# Side-chain substitutions in a nanobody against a bifunctional adenosylcobalamin biosynthesis protein

The starting design is a nanobody modelled against a bifunctional adenosylcobalamin biosynthesis protein from Alphaproteobacteria. All structures and binding effects described here are computed, and none has been measured.

Target sequence: MAHRLVIGGAASGKSAFAESLVTGTPRVYIATAEARDSEMEAKRDKHRADRGPSWETIEASLDVASALPGLPERAGVLLDCATMWLSNHLFAESDLEAETTRLLDALRACPAMVTVVTNEVGHGIVPADALTRRFREAQGRLNIALAAQAGSVVLVTAGLPLWIKGAP

Starting nanobody: EVQLVESGGGLVQPGGSLRLSCAASDYGFDDYIMGWYRQAPGKGREFVAAILSADMPRYADSVKGRFTISRDNSKNTVYLQMNSLRAEDTAVYYCAARLISQSRYRYWGQGTQVTVSS

The predicted pose of the binder on its target:
């Protein structure tokens, strides 16, 4: 099934918007963020609390592809987020191209509708740090691949959706 | 070829602090993801921390909240501030470097011993 892609910047409202798109029974939240420090822990805990008990949460910082098979066709899935997933694989010393292919194949084969959240790149000031610039390029390539395979793509800016591929 | 030299290890009491440094000899330092690994006797190397940029550090669960990784590209140096040390932190600590295009760390220091006596 073709997935849905939600793109936005930091504090854009993209996660809240993506959650609002997810319907189905059960609703499954795939969390890719791990608590790396106390600030990230607090953000993760707040997001989980805000979602409430009607969501099933799967923590899959690396192996999202293994979490998708076997989900019921009527399930709605939120993958939050592909940006953090890529970062996790970078730091885990994974082959990023191989892992991207595996993720895309799993998304294509998934029987449930998956809504994927990712960060927009290319807005704002180009980072001075060379290594940060190279990571942004890898992020951009991932977003291109996710968008090409997606059935719909929405950009969320200032809390408002702009559909750039597919309908509302 | 990158040469990496760790320093700052030593003997410390539980609850104490140490700051490790890793100096790199390569002028291309700011192209490398820098990491710290440790190896206790009879165990394999274990991930401790890594840093891409000041906004992108990573930590093993066992050290979160106690250790801080940082880098100074002007000095070709990566640091590991270790606070609230425990006996289980006793190990040889290794600095490592890799390019973003590499899936594995290719360059390693000789290591510096950290001993937390209880």
């Amino acid at each position: 099934m073709a997935h849905r892609l939600v793109i936005g910047g930091a504090a854009s409202g993209k996660s809240a918007f993506a959650e609002s798109l997810v319907t189905g029974t059960p609703r499954v939240y795939i969390a890719t963020a791990e608590a790396r420090d106390s600030e990230m822990e607090a953000k993760r805990d707040k997001h989980r609390a805000d979602r409430g008990p009607s969501w099933e949460t799967i923590e899959a910082s690396l192996d999202v592809a293994s979490a998708l098979p076997g989900l019921p066709e009527r399930a709605g899935v939120l993958l939050d987020c592909a940006t953090m997933w890529l970062s996790n694989h970078l730091f885990a010393e994974s082959d990023l191209e191989a892992e991207t292919t595996r993720l895309l194949d799993a998304l294509r084969a998934c029987p449930a509708m998956v809504t994927v959240v990712t960060n927009e790149v290319g807005h704002g000031i180009v980072p001075a740090d060379a290594l940060t610039r190279r990571f942004r390029e890898a992020q951009g390539r991932l977003n291109i691949a996710l968008a090409a395979q997606a059935g719909s793509v929405v950009l969320v800016t200032a809390g408002l959706p702009l559909w750039i591929k597919g309908a509302p | 070829e990158v040469q990496l030299v760790e320093s700052g290890g030593g003997l410390v009491q539980p609850g104490g602090s140490l700051r490790l440094s890793c100096a790199a000899s390569d002028y291309g330092f700011d192209d490398y993801i820098m990491g710290w690994y440790r190896q206790a006797p009879g165990k394999g190397r274990e991930f401790v921390a890594a840093i891409l940029s000041a906004d992108m550090p990573r930590y093993a669960d066992s050290v979160k909240g106690r250790f801080t990784i940082s880098r100074d590209n002007s000095k070709n140096t990566v640091y590991l501030q270790m606070n609230s040390l425990r006996a289980e932190d006793t190990a040889v600590y290794y600095c490592a470097a890799r390019l973003i295009s590499q899936s594995r760390y290719r360059y390693w220091g000789q290591g510096t011993q950290v001993t937390v006596s209880s």

Numbering is sequential along each chain and follows no antibody scheme. The nanobody covers a helical, largely hydrophobic patch formed by the target's Leu90, Phe91, Leu131 and Phe135, using Ile33 of CDR1, Ala50, Leu52 and Met56 of CDR2, and Ile100 of CDR3. Around this patch, binder Asp31 forms a salt bridge with target Arg134, while binder Tyr37, Arg58, Lys64 and Arg98 supply hydrogen bonds. Each step modifies the running best and is compared with it.

## 1. Asp31Gly

Asp31Gly, in CDR1, causes a large predicted loss, and the variant cannot be placed reliably on the target. Glycine removes the carboxylate that pairs with target Arg134, suggesting that this salt bridge helps anchor the loop.

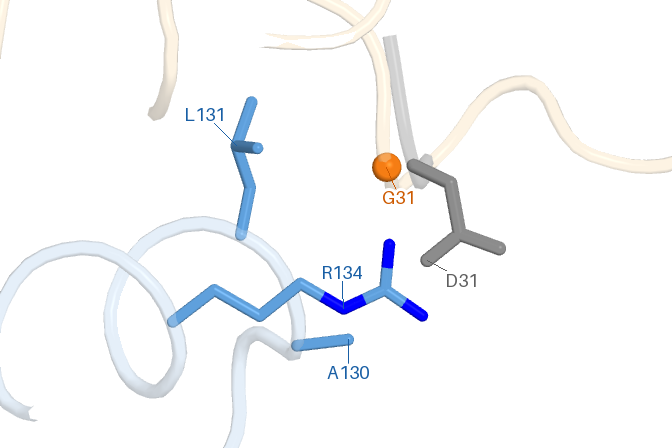
Asp31Gly overlaid on the earlier pose near Ala130, Leu131 and Arg134, with the old side chain gray, the new one orange and target residues blue. The close-ups each come from a single predicted structure, whose polar contacts are dashed; the discussion ignores those that don't recur across predictions.

## 2. Leu52Phe

With Leu52Phe in CDR2, predicted affinity decreases sharply and no dependable pose emerges. Leucine lies against target Leu131, Thr132 and Phe135, where a rigid aromatic ring may be too bulky. The starting design remains the running best.

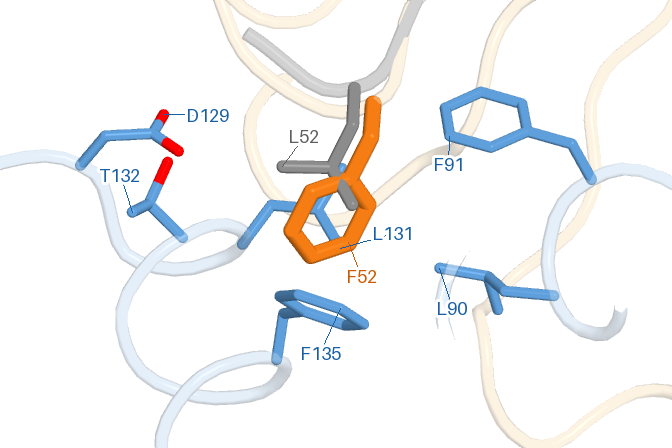
Leu52Phe superposed on the earlier pose, beside target Leu131, Thr132 and Phe135.

## 3. Pro57Ala

Pro57Ala outperforms the starting design in silico and becomes the running best. The CDR2 proline has no persistent target contact, and alanine only grazes target Arg36 and Phe91. Removing proline's backbone constraint may let the neighboring Met56 and Arg58 settle more comfortably.

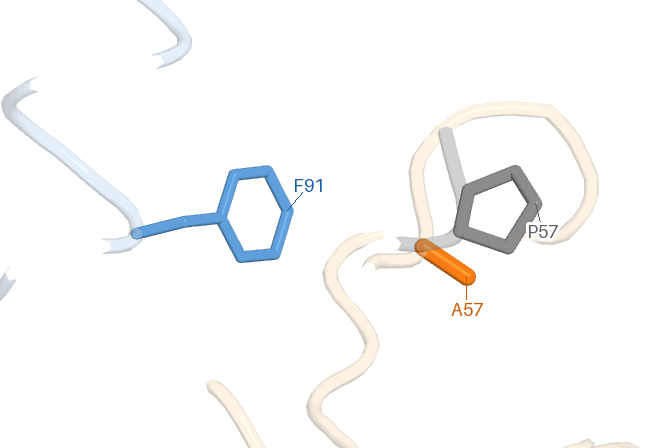
Pro57Ala near target Phe91.

## 4. Asp31Glu

Asp31Glu brings a predicted gain and is carried forward alongside Ala57. Both acids form the salt bridge with target Arg134, so glutamate's extra methylene plausibly allows the same pairing with better geometry.

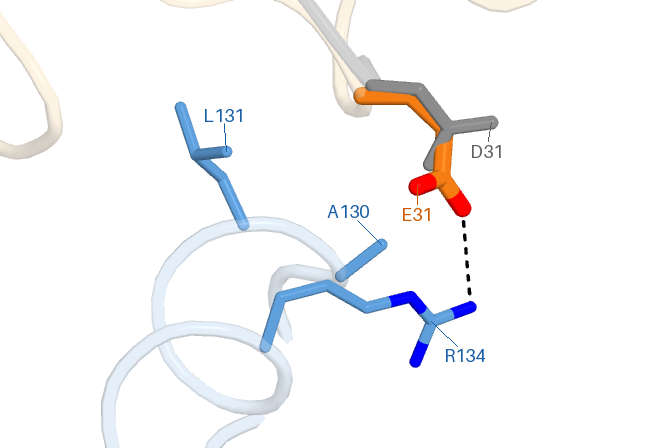
Asp31Glu with target Ala130, Leu131 and Arg134.

## 5. Ile51Gln

The Ile51Gln variant scores far below the running best. Either residue at this CDR2 position merely brushes target Phe91, and binder Leu52 even gains packing against target Leu90, so the contacts do not explain the loss. Isoleucine may support the nanobody's own fold in a way that polar glutamine cannot.

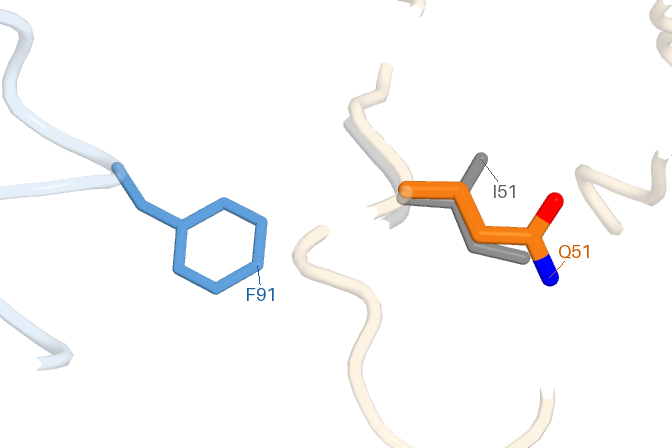
Ile51Gln near target Phe91.

## 6. Met56Phe

Met56Phe is expected to give a weaker binder. The ring retains methionine's packing against target Phe91 and Phe135 and also reaches Ser87. A flexible, unbranched chain probably fits between the target's aromatic rings better, and methionine stays.

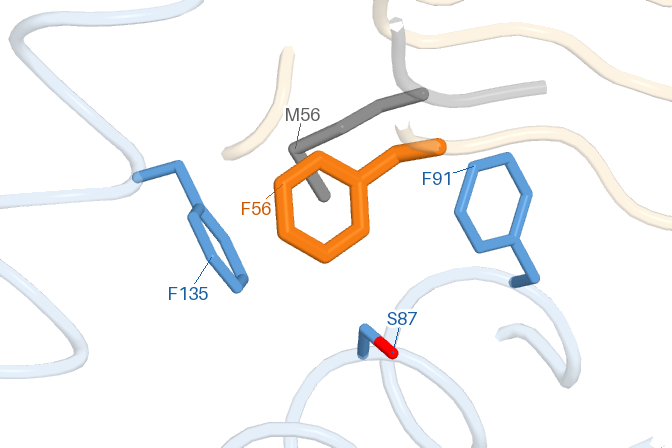
Met56Phe among target Ser87, Phe91 and Phe135.

## 7. Ile100Tyr

Ile100Tyr, in CDR3, underperforms in silico and is dropped. Tyrosine keeps isoleucine's contacts with target Leu90, Arg134 and Phe135 and adds Leu131, while binder Leu52 gains target Phe91. The hydroxyl makes no hydrogen bond to the target, however, and burying it in these mostly nonpolar surroundings could be costly.

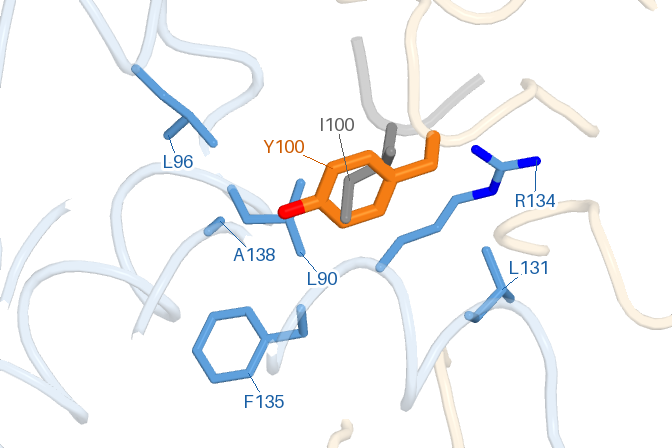
Ile100Tyr with target Leu90, Leu96, Leu131, Arg134, Phe135 and Ala138.

## 8. Arg98Tyr

Arg98Tyr lowers predicted affinity steeply and leaves the binding mode uncertain. This CDR3 arginine hydrogen-bonds to the backbone of target Leu90 and rests against Glu93. Tyrosine probably cannot reproduce its reach, and it lacks the positive charge that suits an acidic neighbor.

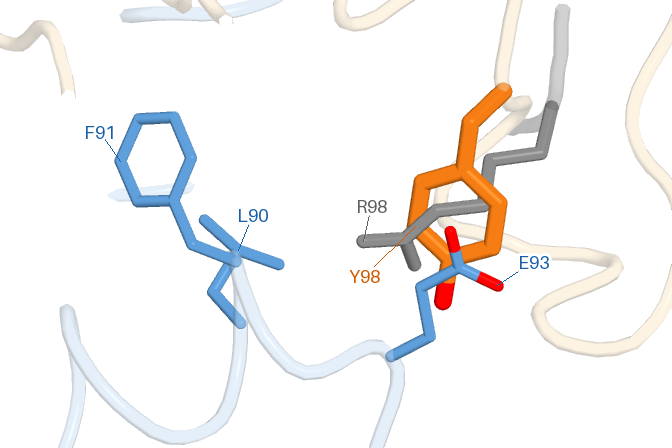
Arg98Tyr near target Leu90, Phe91 and Glu93.

## 9. Tyr32Asn, Ala57Thr and Arg58Glu

Together, Tyr32Asn, Ala57Thr and Arg58Glu produce a large predicted loss, with no reliable pose. Tyr32 and Ala57 make only marginal contact, whereas Arg58 hydrogen-bonds to target Ser87 and packs against Arg36 and Phe91. Glutamate might be expected to relieve the like-charge pairing with Arg36, but it could also forfeit those interactions. The individual effects cannot be separated.

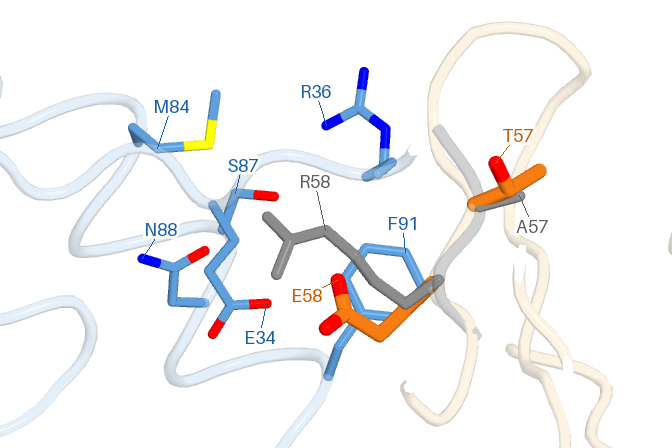
Arg58Glu and Ala57Thr overlaid on the earlier pose, near target Arg36, Ser87, Asn88 and Phe91.

## 10. Asp30Phe, Leu52His and Arg98Gln

The combination of Asp30Phe, Leu52His and Arg98Gln scores far below the running best and yields no trustworthy complex. Asp30 only skims target Ala130 and Leu131. Histidine puts a polar ring where leucine meets target Leu131, and glutamine shortens and neutralizes the side chain bonded to the Leu90 backbone. Any of these changes could contribute.

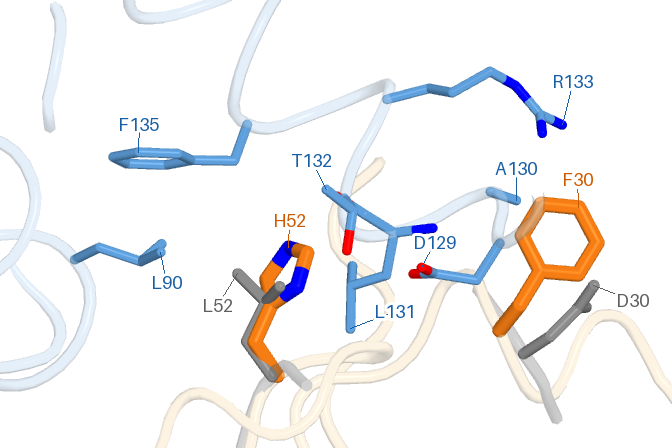
Leu52His and Asp30Phe superposed on the earlier pose, near target Ala130, Leu131, Thr132 and Phe135.

## 11. Ser53Asn, Ile100Phe and Ser103Thr

With Ser53Asn, Ile100Phe and Ser103Thr, predicted affinity increases, and all three enter the running best. Asn53 turns a glancing contact with target Thr132 into a hydrogen bond. Phe100 keeps target Leu90, Arg134 and Phe135 and extends to Leu96, Leu131 and Ala138, apparently filling the hollow without tyrosine's hydroxyl. Thr103, like serine, hardly engages the target's Glu93–Asp95 loop, and binder Lys64 gains packing against target Ala35. This step alone cannot apportion the credit.

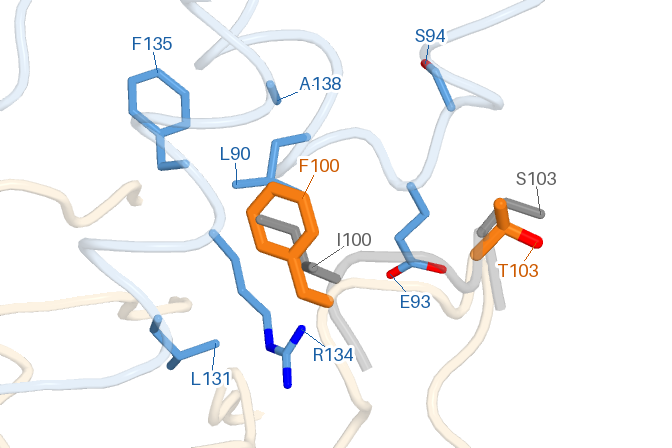
Ile100Phe and Ser103Thr with target Leu90, Glu93, Ser94, Leu131, Arg134, Phe135 and Ala138.

## 12. Met56Ile

Met56Ile is expected to make a much weaker binder, and its position on the target is unresolved. Isoleucine is hydrophobic but shorter than methionine and branched near the backbone. Together with step 6, this suggests that target Phe91 and Phe135 select for shape as well as hydrophobicity.

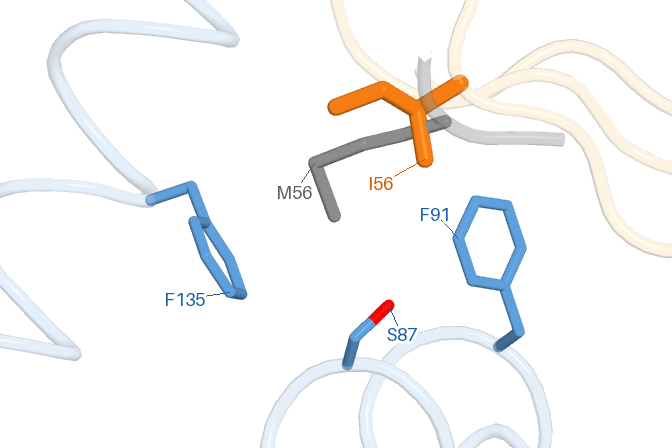
Met56Ile laid over the earlier pose, near target Ser87, Phe91 and Phe135.

## 13. Ala57Ile

Ala57Ile leaves predicted affinity essentially unchanged, and alanine is retained. Both side chains sit at the fringe of target Arg36 and Phe91, consistent with the gain in step 3 arising from the removal of proline.

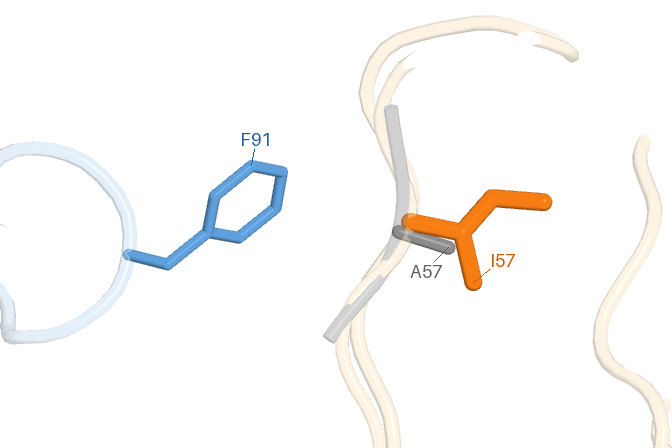
Ala57Ile near target Phe91.

## 14. Phe100Leu

Phe100Leu underperforms the running best in silico. Leucine still meets target Leu90, Leu131, Arg134 and Phe135 but no longer reaches Leu96 or Ala138, and binder Lys64 loses its packing against target Ala35. New backbone hydrogen bonding from binder Asp30 to target Ala130 and Leu131, and packing of Leu52 against Thr132, do not compensate. The ring's fuller occupation of the hollow appears to matter, so Phe100 stays.

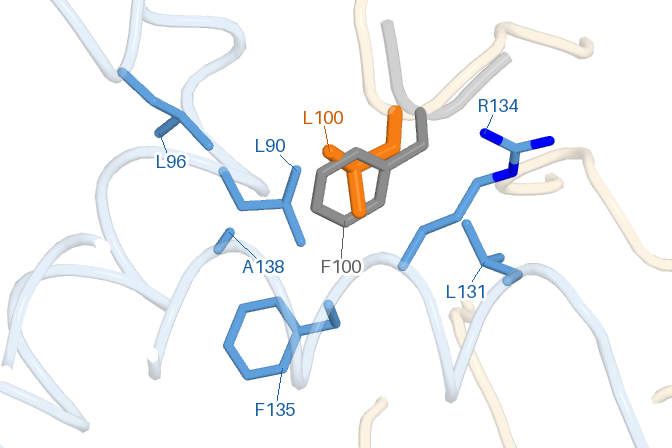
Phe100Leu with target Leu90, Leu96, Leu131, Arg134, Phe135 and Ala138.

## 15. Thr103Ser

The reversion Thr103Ser scores about level with the running best, which keeps threonine. Either residue only brushes target Glu93, Ser94 and Asp95. The predicted gain in step 11 therefore probably comes from Asn53, Phe100 or both.

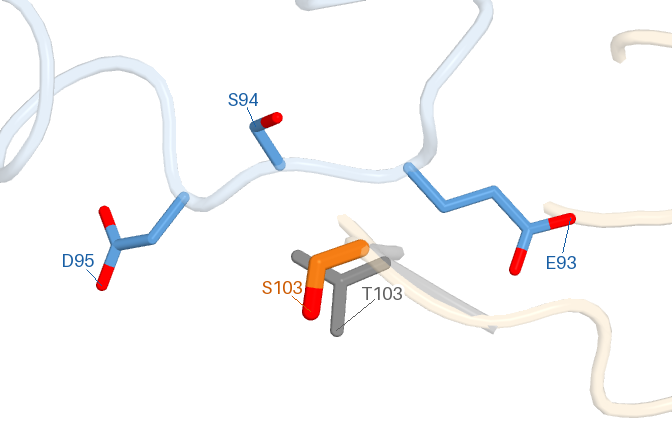
Thr103Ser beside target Glu93, Ser94 and Asp95.

## 16. Leu52Pro, Tyr59Gln and Thr103Asp

Combining Leu52Pro, Tyr59Gln and Thr103Asp decreases predicted affinity greatly, and no consistent pose is found. Proline could distort CDR2 where it meets target Leu131, glutamine removes the ring that lies against target Arg36, and aspartate brings negative charge near target Glu93 and Asp95. Each is a plausible cause, but none is isolated.

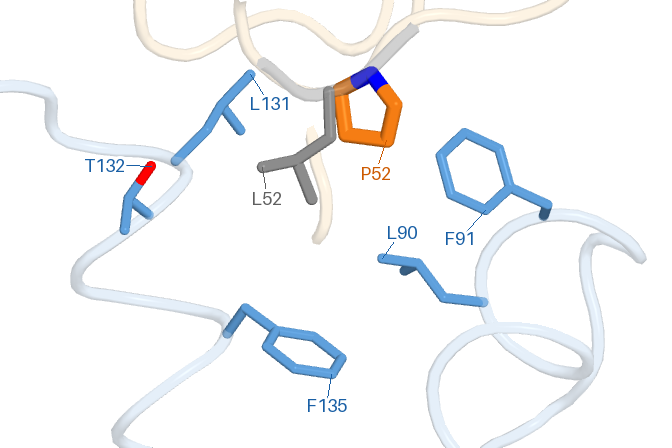
Leu52Pro overlaid on the earlier pose, near target Leu90, Phe91, Leu131, Thr132 and Phe135.

## 17. Tyr32Phe, Asn53Leu and Thr103Ser

Tyr32Phe, Asn53Leu and Thr103Ser jointly give a predicted loss. Leu53 packs against target Thr132 but cannot keep asparagine's hydrogen bond, while positions 32 and 103 remain peripheral. Binder Leu52 gains target Phe91, and Lys64 loses its packing against Ala35. Since Thr103Ser alone is neutral, the missing hydrogen bond is a reasonable explanation, although Tyr32Phe may contribute.

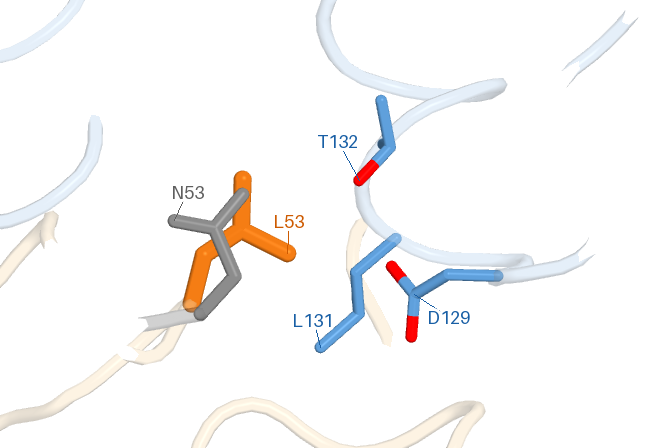
Asn53Leu with target Asp129, Leu131 and Thr132.

## The final design and what the target favors

The best design overall is that of step 11, carrying Asp31Glu, Ser53Asn, Pro57Ala, Ile100Phe and Ser103Thr. Its interface is modelled with confidence, and it is expected to be a much stronger binder than the starting design.

Final nanobody: EVQLVESGGGLVQPGGSLRLSCAASDYGFDEYIMGWYRQAPGKGREFVAAILNADMARYADSVKGRFTISRDNSKNTVYLQMNSLRAEDTAVYYCAARLFSQTRYRYWGQGTQVTVSS

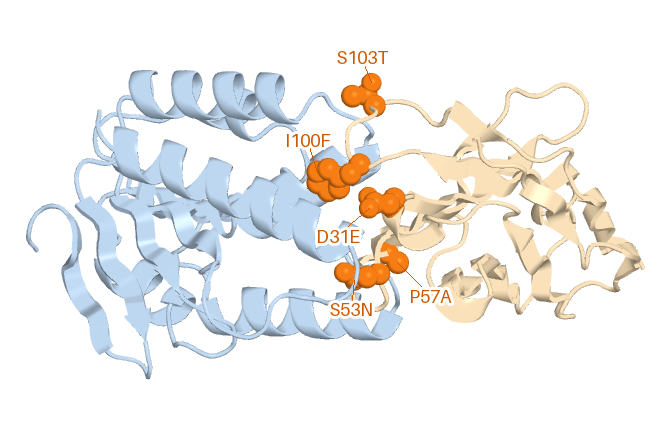
The final complex, with the target pale blue, the binder pale orange and the side chains that differ from the start shown as orange spheres.

The predictions favor closely fitted nonpolar side chains over the target's hydrophobic patch: phenylalanine at binder position 100, reaching Leu96 and Ala138; methionine at 56, against Phe91 and Phe135; and leucine at 52, against Leu131. At the rim they favor an acid at 31, preferably glutamate, for target Arg134, and arginine at 98 for the Leu90 backbone. Asn53, bonded to target Thr132, and Arg58, bonded to Ser87 and Asn88, also seem worth keeping, though both are tested only in combinations.

Position 57 accepts alanine or isoleucine, and 103 serine or threonine. The predictions disfavor glycine at 31, glutamine at 51, phenylalanine at 52, phenylalanine or isoleucine at 56, proline at 57, tyrosine at 98, and tyrosine or leucine at 100. On this surface, additional contacts do not reliably raise predicted affinity unless the side chain's shape and polarity also fit.